# Sequence changes in a minibinder against a HigA-family antidote protein

The target is the addiction module antidote protein, HigA family, from *Paenibacillus*; the sequence shown may be one domain of it.

Target sequence: MSLSNQYKAGVAIPPGETIQEVIEDREITVIQLAKGIELHEELTKGLLTGKVRITPDIANRLEQFLEIGHSFWLNLERNYNETLLRLWDQNMAVNGGEGAE

Starting binder, the first parent sequence: DEEQEALLELIEVLANHKGSGDFPEEVQNFAEQINDIWQHVEAVEEALEETPKKQSKKSLRTLRKMLKKLMKRLREIRRKMLKELREYYRNQ

Structure prediction before any mutation:
Amino acid sequence: MSLSNQYKAGVAIPPGETIQEVIEDREITVIQLAKGIELHEELTKGLLTGKVRITPDIANRLEQFLEIGHSFWLNLERNYNETLLRLWDQNMAVNGGEGAE
Amino acid sequence: DEEQEALLELIEVLANHKGSGDFPEEVQNFAEQINDIWQHVEAVEEALEETPKKQSKKSLRTLRKMLKKLMKRLREIRRKMLKELREYYRNQ
């Protein structure tokens, strides 16, 4: 997303924050999460920081390991993306479009 | 519950008005946070309504804790937003 999204950081909850909350509550380390969902540690860290999207495959892996349904994870991802798009559109309307073509 | 419904009404009123851009930027940011958190609450509630296939007491506990934390965040942000609104109207 753009610089304006960074300016409004904290407005939307990224799905990675929710994953981090769950593993912290269950005292699961990032390494244990990576092993449990069978992904490389760096890709797993990307999930936690929001740099990697929750795909349907990742959502299924999260369901199997954390026992929270894959539709929950996909809903979080969809809601987050919709919020970012809305904030982007809102920023474009207020500022007249950051990047005039 | 009652607090959920009251907060939802406030969110809808502010979200609909926000399109005109009349409120201070901080109020608009709080309104977006409330809307986002409410969508998160709905995702958690939907997950709670799905029948866990098998021994998912741990998952239910996790989801209920998550719901409690989200509701606490909503109340805190609502309080901050109301404070900003009072400041705004006081300065008119």
């Amino acid at each position: 997303m753009s610089l304006s999204n960074q300016y409004k950081a904290g407005v939307a909850i990224p799905p990675g924050e929710t994953i981090q909350e769950v593993i912290e509550d269950r005292e699961i380390t990032v390494i244990q999460l990576a092993k449990g969902i069978e992904l490389h540690e760096e890709l797993t860290k990307g999930l936690l920081t929001g740099k990697v999207r929750i795909t349907p495959d990742i959502a299924n892996r999260l369901e199997q390991f954390l026992e929270i349904g894959h539709s929950f994870w996909l809903n979080l991802e969809r809601n987050y993306n919709e919020t970012l798009l809305r904030l982007w559109d809102q920023n474009m309307a207020v500022n007249g479009g950051e990047g005039a073509e | 519950d009652e607090e959920q419904e009251a907060l939802l009404e406030l969110i809808e009123v502010l979200a609909n008005h926000k399109g005109s851009g009349d409120f201070p930027e901080e109020v608009q940011n709080f309104a977006e946070q409330i809307n986002d958190i409410w969508q998160h609450v709905e995702a958690v509630e939907e997950a709670l309504e799905e029948t866990p296939k098998k021994q998912s007491k741990k998952s239910l506990r996790t989801l209920r804790k998550m719901l409690k934390k989200l509701m606490k965040r909503l109340r805190e942000i609502r309080r901050k937003m109301l404070k900003e609104l009072r400041e705004y109207y006081r300065n008119q």

All structures and binding effects described here are computed estimates, not measurements, and would need experiments to confirm them.

## 1. E32N, E50Y and T62Y

This round makes three changes: E32N and E50Y on the binder's second helix, and T62Y on its third. The triple variant is expected to be a much weaker binder than the parent sequence. In the parent, Glu32 forms a salt bridge with the target's Arg86 and lies against Val11 and Leu87. Glu50 hydrogen-bonds to the target's Ser71, while Thr62 touches Val22 and hydrogen-bonds to Arg26. The variant has no reliable modelled complex, so its new contacts cannot be read. One plausible factor is size, since tyrosine is far bulkier than threonine, but the three changes cannot be separated. The parent sequence stays.

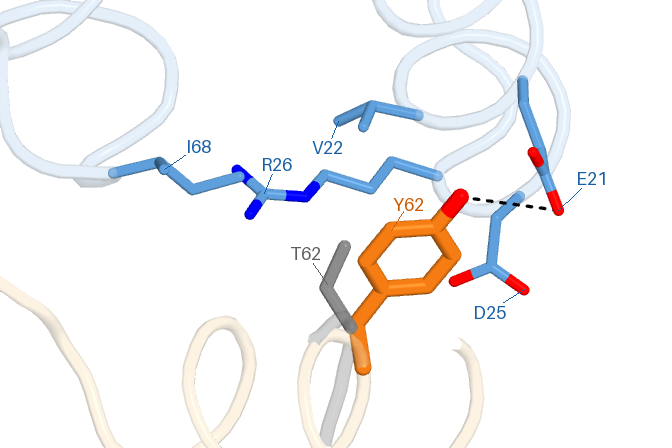
Close-up of T62Y near the target's Glu21, Val22, Asp25, Arg26 and Ile68, with the old side chain in gray, the new one in orange and target residues in blue. Throughout, dashed lines are the polar contacts of just the one model drawn; the text follows the consensus of the predictions, so the two can differ.

## 2. K18V and F30L

K18V falls in a loop of the binder and F30L on its second helix. Together they are expected to leave binding essentially unchanged, and the parent sequence is kept. Neither Lys18 nor Phe30 has a lasting contact with the target, and neither do Val18 and Leu30. The swaps remove a positive charge at one site and an aromatic ring at the other, but both happen away from the modelled interface, which probably explains the flat result.

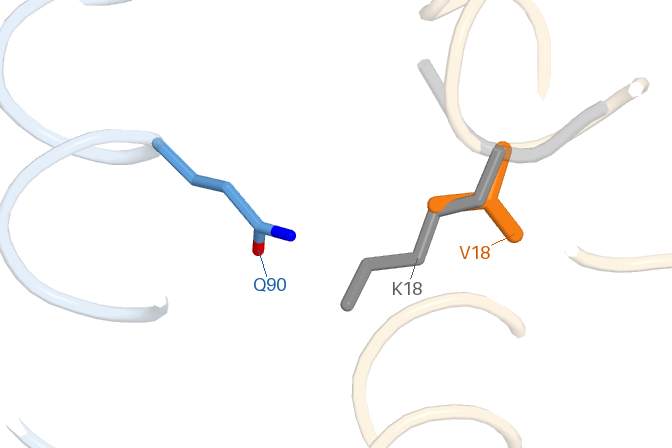
Close-up of K18V, with the target's Gln90 drawn.

## 3. H40F and S59D

Here the binder's His40, on helix 2, becomes phenylalanine, and Ser59, on helix 3, becomes aspartate. The pair is expected to be a much weaker binder, so the parent sequence carries on. His40 sits against the target's Ile13, Thr18 and Leu76 and hydrogen-bonds to Thr18. Ser59 uses its side chain to hydrogen-bond to the backbone of the target's Glu67. No dependable complex is modelled for the variant. Phenylalanine cannot replace the hydrogen bond of His40, which may contribute, but S59D changes at the same time and neither is isolated.

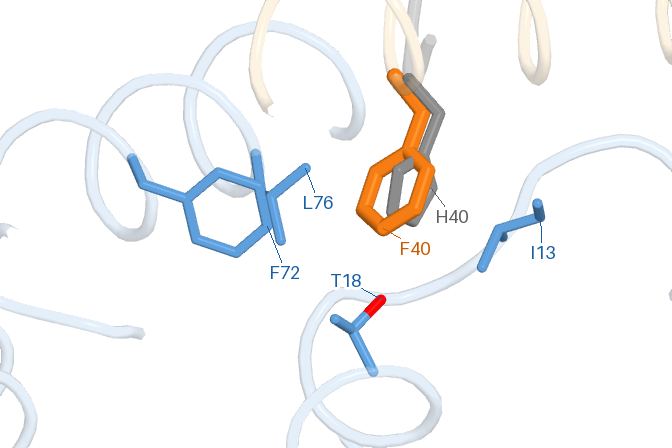
Close-up of H40F, laid onto the earlier design's pose, with the target's Ile13, Thr18, Phe72 and Leu76.

## 4. I37V and A43P

Both changes lie on the binder's second helix: I37V and A43P. The variant is expected to be a much weaker binder, and the parent sequence is retained. Residue 37 only grazes the target's Ile13, as isoleucine or as valine. At position 43, alanine touches the target's Phe72, and proline reaches Asn75 and Leu76 as well. Yet Glu32 loses its salt bridge with Arg86 and its contact with Leu87, and Gln33 leaves Val11, while Gln39 gains a hydrogen bond to Thr83. Proline is poorly suited to the middle of a helix, so a disturbed helix 2 is a likely reason, despite the extra local contacts.

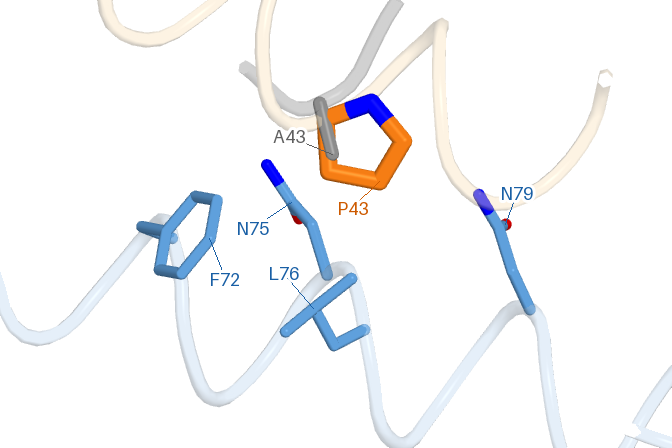
Close-up of A43P beside the target's Phe72, Asn75, Leu76 and Asn79.

## 5. E2A, L10F and V44T

E2A and L10F are on the binder's first helix, and V44T is on the second. The combination is expected to bind about as well as the parent sequence, which remains in place. Positions 2 and 10 have no lasting contact with the target before or after the change. Val44 rests on the target's Phe72, and Thr44 makes only slight contact there. Threonine is similar in size to valine but more polar, which may explain the looser contact. Its loss carries no visible cost in this prediction.

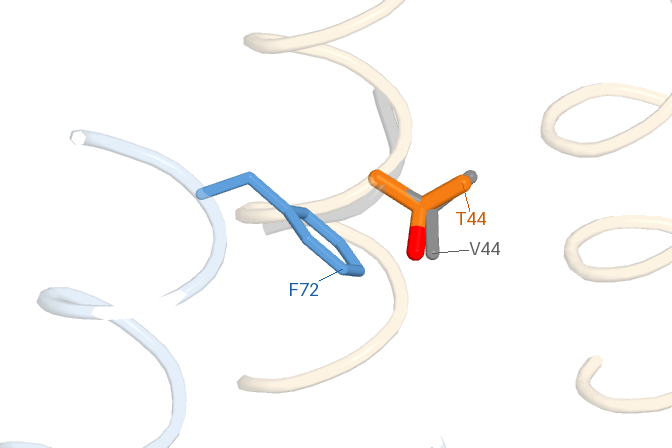
Close-up of V44T, with the target's Phe72.

## 6. E32D, E50D and T62S

This round shortens three binder side chains: E32D and E50D on helix 2, and T62S on helix 3. No real difference in binding is expected, and the parent sequence stands. Asp32 keeps its contact with the target's Leu87 but trades the salt bridge with Arg86 for one with Lys8. Asp50 no longer reaches Ser71. Ser62 keeps the hydrogen bond to Arg26 and loses the contact with Val22. Elsewhere, Gln39 gains a hydrogen bond to Thr83 and Glu46 loses one to Asn75. Retaining the acid at position 32 and the hydroxyl at position 62 probably helps limit the damage.

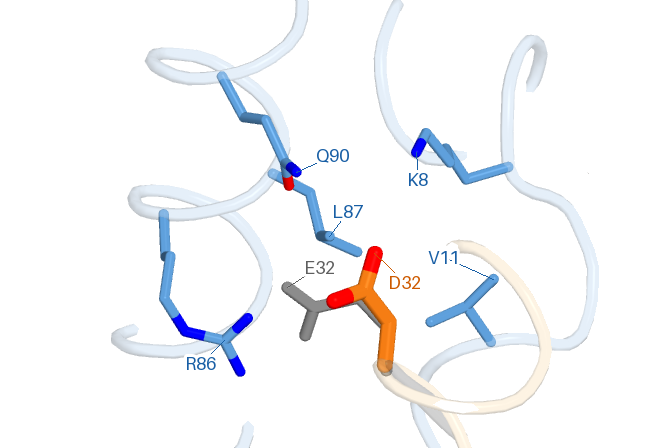
Close-up of E32D, with the target's Lys8, Val11, Arg86, Leu87 and Gln90.

## 7. V44I and K58N

The binder changes are V44I on helix 2 and K58N on helix 3. Together they are expected to give a weaker binder, so the parent sequence is unchanged. Ile44 rests on the target's Phe72 just as Val44 does. Lys58 lies along the target's Arg26 despite their matching positive charges, whereas Asn58 only brushes it. Removing a like-charge pair might be thought helpful, yet the prediction goes the other way. The contacts do not clearly explain why.

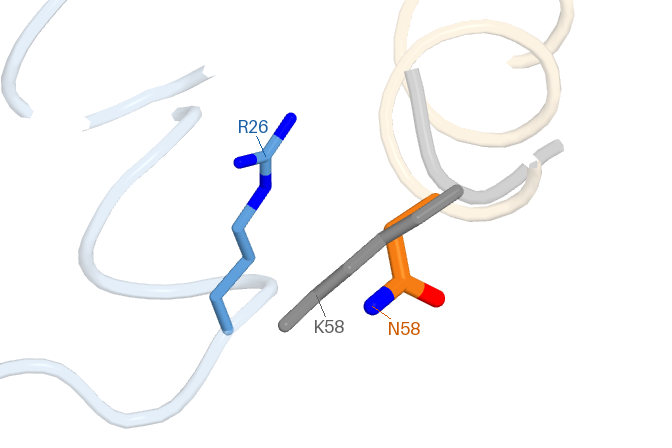
Close-up of K58N beside the target's Arg26.

## 8. E25L and M66G

E25L is on the binder's second helix and M66G on its third. The pair is expected to be a much weaker binder, and the parent sequence continues. Glu25 hydrogen-bonds to the target's Tyr7, while Met66 lies against Thr18 and Phe72. The variant yields no trustworthy modelled complex to compare. Glycine has no side chain with which to replace methionine's nonpolar contact, a likely source of trouble, though E25L could also contribute.

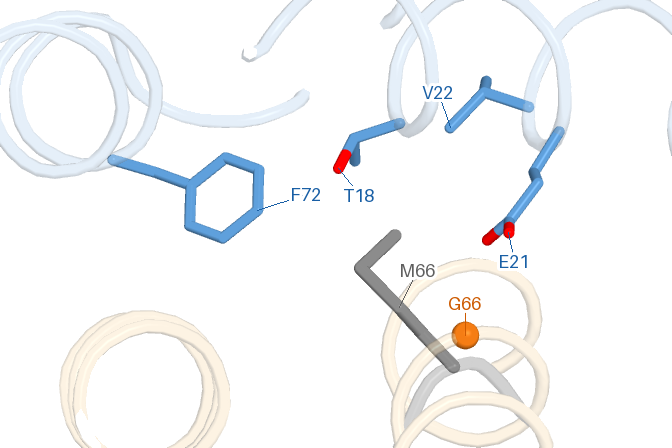
Close-up of M66G, with the target's Thr18, Glu21, Val22 and Phe72.

## 9. E32W, K58E and R73K

The binder takes E32W on helix 2, with K58E and R73K on helix 3. It is expected to bind about as well as the parent sequence, which is kept. Trp32 lies against the target's Arg86 but gives up the salt bridge and the contacts with Val11 and Leu87. Glu58 forms a new salt bridge with Arg26, as suits its opposite charge. Lys73 loses both the salt bridge with Glu17 and the contact with Ile13. Asp36 also lets go of Ala12 and the backbone of Ile13, His40 leaves Ile13, and the backbone of Gln39 gains a hydrogen bond to Asn79. These gains and losses may roughly cancel.

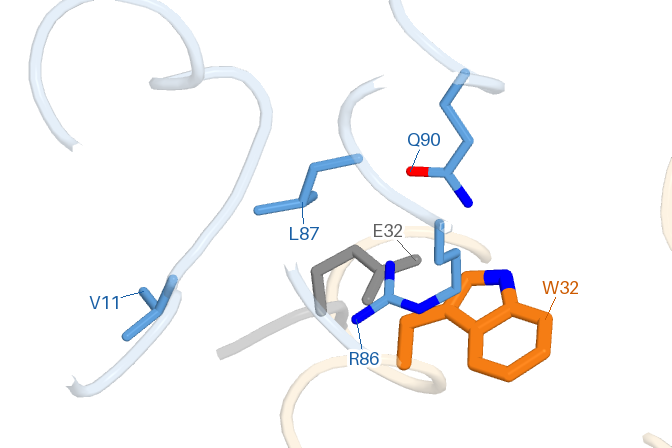
Close-up of E32W, with the target's Val11, Arg86, Leu87 and Gln90.

## 10. D36H and A43I

Two helix 2 residues of the binder change: D36H and A43I. The variant is expected to be a stronger binder and becomes the new parent sequence, carrying both changes. Asp36 touches the target's Ala12 and hydrogen-bonds to the backbone of Ile13. His36 keeps these contacts, also touches Ile13, Asn79 and Thr83, and hydrogen-bonds to the last two. Ala43 meets only Phe72, whereas Ile43 also reaches Asn75, Leu76 and Asn79. Thr62 gains a hydrogen bond to Asp25, while Val44, Glu46 and Glu50 lose contacts with Phe72, Asn75 and Ser71 respectively. The larger side chains probably fill more of the interface, but the benefit cannot be divided between them.

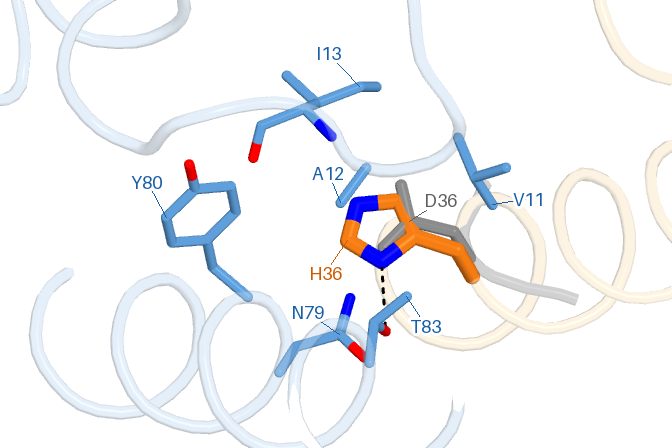
Close-up of D36H, with the target's Val11, Ala12, Ile13, Asn79, Tyr80 and Thr83.

## 11. N29Y, H36T and S59H

N29Y and H36T alter the binder's second helix, and S59H its third. The triple variant is expected to be a weaker binder than the new parent sequence, which stays. Tyr29 lies on the target's Lys8, where Asn29 merely grazes Val11. Thr36 still touches Ile13 and Thr83 but loses Ala12, Asn79 and all the hydrogen bonds of His36. His59 largely preserves the polar contacts of Ser59 around Arg26, Leu66 and Glu67. Val44 and Thr62 also regain contacts, with Phe72 and Arg26. The smaller threonine's lost contacts are a reasonable explanation, though not an isolated one.

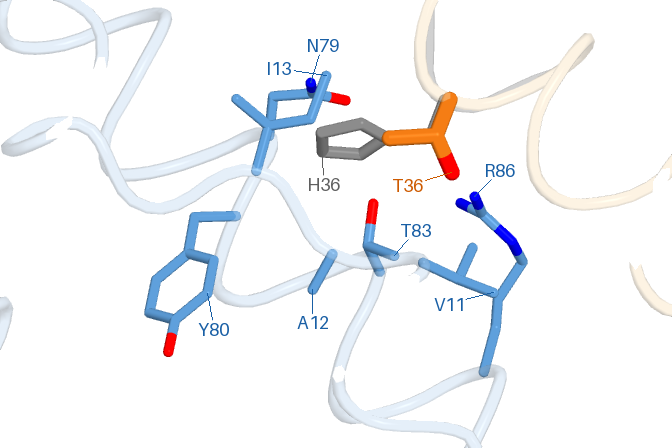
Close-up of H36T, with the target's Val11, Ala12, Ile13, Asn79, Tyr80, Thr83 and Arg86.

## 12. E25L, F30L and E32S

All three changes are on the binder's second helix: E25L, F30L and E32S. The result is expected to be a stronger binder, and all three pass into the new parent sequence alongside His36 and Ile43. Glu25 has no lasting contact in the preceding parent, but Leu25 lies against the target's Gln90 and Val94. Residue 30 stays clear of the target. Ser32 gives up the salt bridge with Arg86 and the contact with Leu87, yet hydrogen-bonds to Arg86 and Gln90. Asn29 gains a hydrogen bond to Gln90, the backbone of Ala15 gains one to Arg86, and Ile37 settles on Ile13. Leucine's nonpolar contact with Val94 may help, but no single change can be credited.

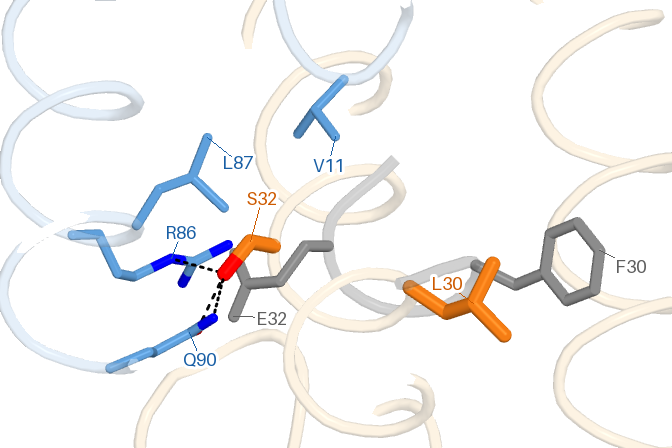
Close-up of E32S and F30L, with the target's Val11, Arg86, Leu87 and Gln90.

## 13. Q39N and K83R

Q39N is on the binder's second helix and K83R on its third. Binding is expected to be much the same, and the parent sequence remains. Gln39 lies against the target's Asn79; Asn39 does too, and adds a hydrogen bond. Residue 83 has no lasting target contact in either form. Asparagine is shorter than glutamine but carries the same amide group, which may be why the site accepts it. The added hydrogen bond brings no predicted advantage.

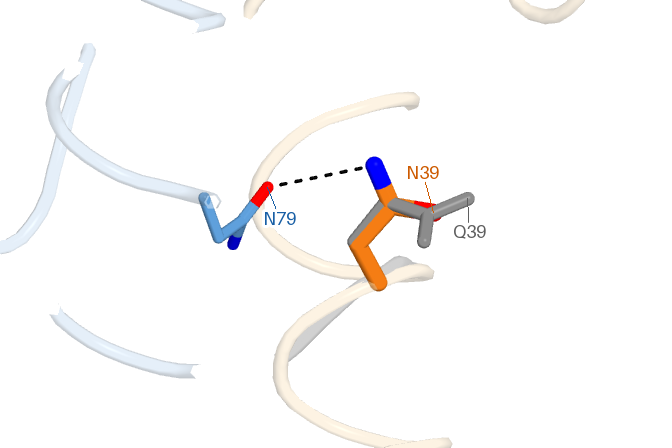
Close-up of Q39N beside the target's Asn79.

## 14. I37F, R61Y and K69E

The binder changes are I37F on helix 2, and R61Y and K69E on helix 3. The variant is expected to be a weaker binder, leaving the parent sequence in place. Phe37 stays on the target's Ile13, and Tyr61 adds only slight contact with Asp25. Lys69, by contrast, forms a salt bridge with Glu21 that Glu69 cannot make. Met66 also leaves Glu21, and the hydrogen bonds from the backbone of Ala15 to Arg86 and from Asn29 to Gln90 disappear, while Ser32 gains contact with Leu87. Placing an acid near the acidic Glu21 is a likely penalty, although the other changes may share in it.

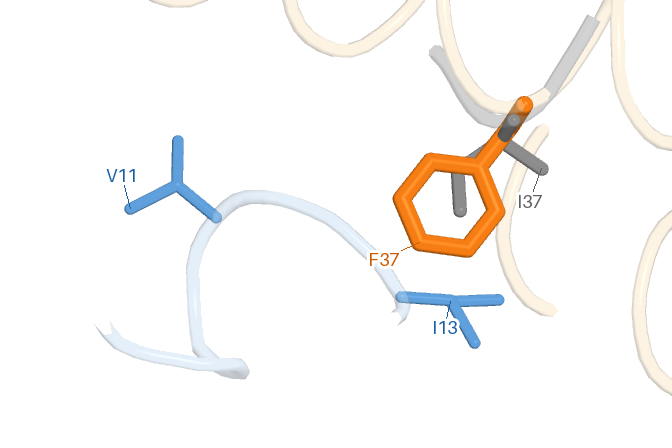
Close-up of I37F, with the target's Val11 and Ile13.

## 15. H40N, S56K and M66I

H40N is on the binder's second helix, S56K in a loop and M66I on the third helix. Little change in binding is expected, and the parent sequence holds. Asn40 keeps the contact with the target's Leu76 and swaps Ile13 for a hydrogen bond to Asn79. Residue 56 only skims Glu67 in both forms. Ile66 touches Thr18, Glu21, Val22 and Phe72 lightly, where Met66 sits firmly on all but Val22. Val44 regains Phe72, but the Ala15, Asn29 and Ile37 contacts with Arg86, Gln90 and Ile13 are lost. Isoleucine is still nonpolar, which may soften the loss of methionine.

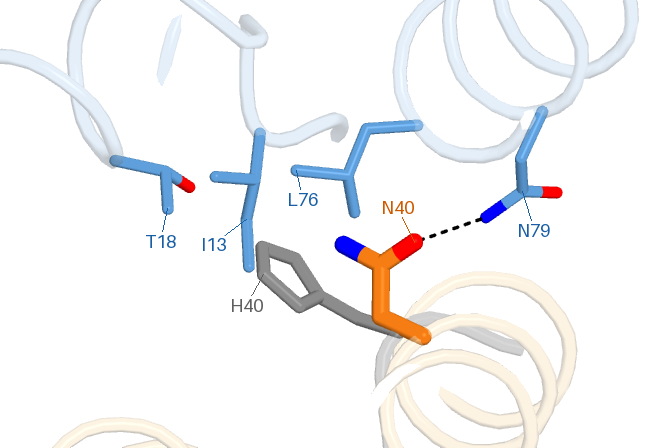
Close-up of H40N, with the target's Ile13, Thr18, Leu76 and Asn79.

## 16. A15V, Q28E and Q39V

A15V is on the binder's first helix, with Q28E and Q39V on the second. Together they are expected to make a weaker binder, so the parent sequence is retained. Val15 loses the backbone hydrogen bond that Ala15 makes to the target's Arg86. Residue 28 stays at the margin near Gln90, and Val39 still lies on Asn79. Asn29 and Ser32 lose hydrogen bonds to Gln90 and Arg86, and Met66 leaves Glu21. Valine cannot offer Asn79 the polar group of glutamine, which may matter, but the cause is not isolated.

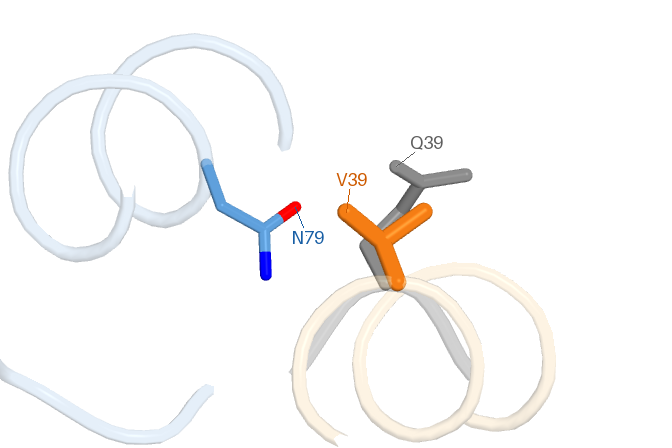
Close-up of Q39V beside the target's Asn79.

## 17. A15D, H17L and Q55R

A15D is on the binder's first helix, while H17L and Q55R are in loops. The combination is expected to be a weaker binder, and the parent sequence is kept. Asp15 loses the backbone hydrogen bond to the target's Arg86, and Leu17 loses the faint contact that His17 has with the same residue. Residue 55 stays at the edge of Glu67. Ser32 also drops its hydrogen bond to Arg86, Gln39 leaves Asn79 and Met66 leaves Glu21. An acid near Arg86 might be expected to help, but no salt bridge appears, and the contacts do not show which change is responsible.

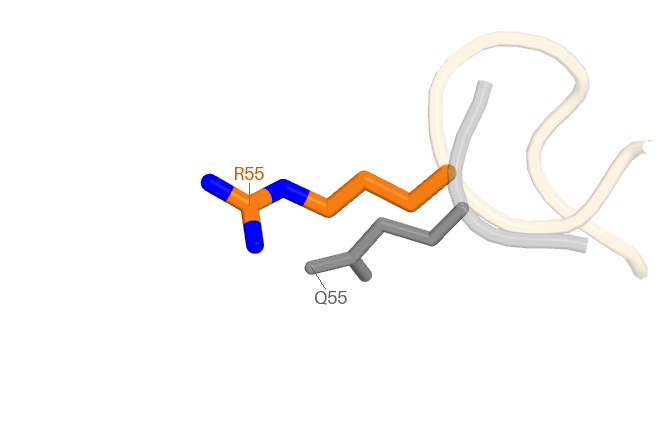
Close-up of the loop change Q55R.

## The final design

The parent sequence from round 12 is the overall best. It carries E25L, F30L, E32S, D36H and A43I, and is expected to be a stronger binder than the starting design.

Final sequence: DEEQEALLELIEVLANHKGSGDFPLEVQNLASQINHIWQHVEIVEEALEETPKKQSKKSLRTLRKMLKKLMKRLREIRRKMLKELREYYRNQ

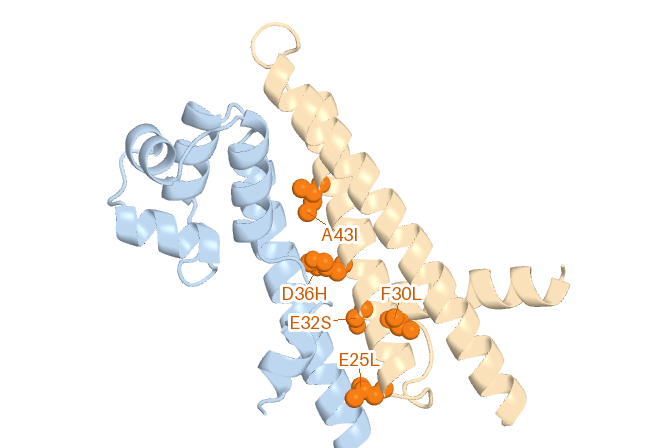
The whole final complex, with the target in pale blue, the binder in pale orange and the side chains that differ from the start as orange spheres.

## What this target wants from a binder

The predictions favor a second helix that combines nonpolar and polar side chains. At position 36, histidine reaches Ile13, Asn79 and Thr83 on the target; at 43, isoleucine covers Phe72, Asn75 and Leu76. They arrive together, so their shares are unknown. Proline at 43 is best avoided. Leucine at 25 and serine at 32 suit the region around Arg86, Gln90 and Val94, again as a set. Position 32 also tolerates aspartate and tryptophan in other combinations, so a salt bridge with Arg86 does not look essential. Position 39 accepts either amide, while valine appears only in a weaker combination.

On the third helix, a nonpolar side chain at 66 is favored against Thr18 and Phe72: isoleucine is tolerated, and glycine is a poor prospect. Small hydroxyl side chains look suitable at 59 and 62, with the bulk of tyrosine at 62 a risk. Lysine at 69 matches the acidic Glu21, and an acid there is best avoided. Lys65 pairs similarly with Asp25 but is never varied, so its importance is untested. Most of these cautions come from combined changes and remain provisional until each is tried alone.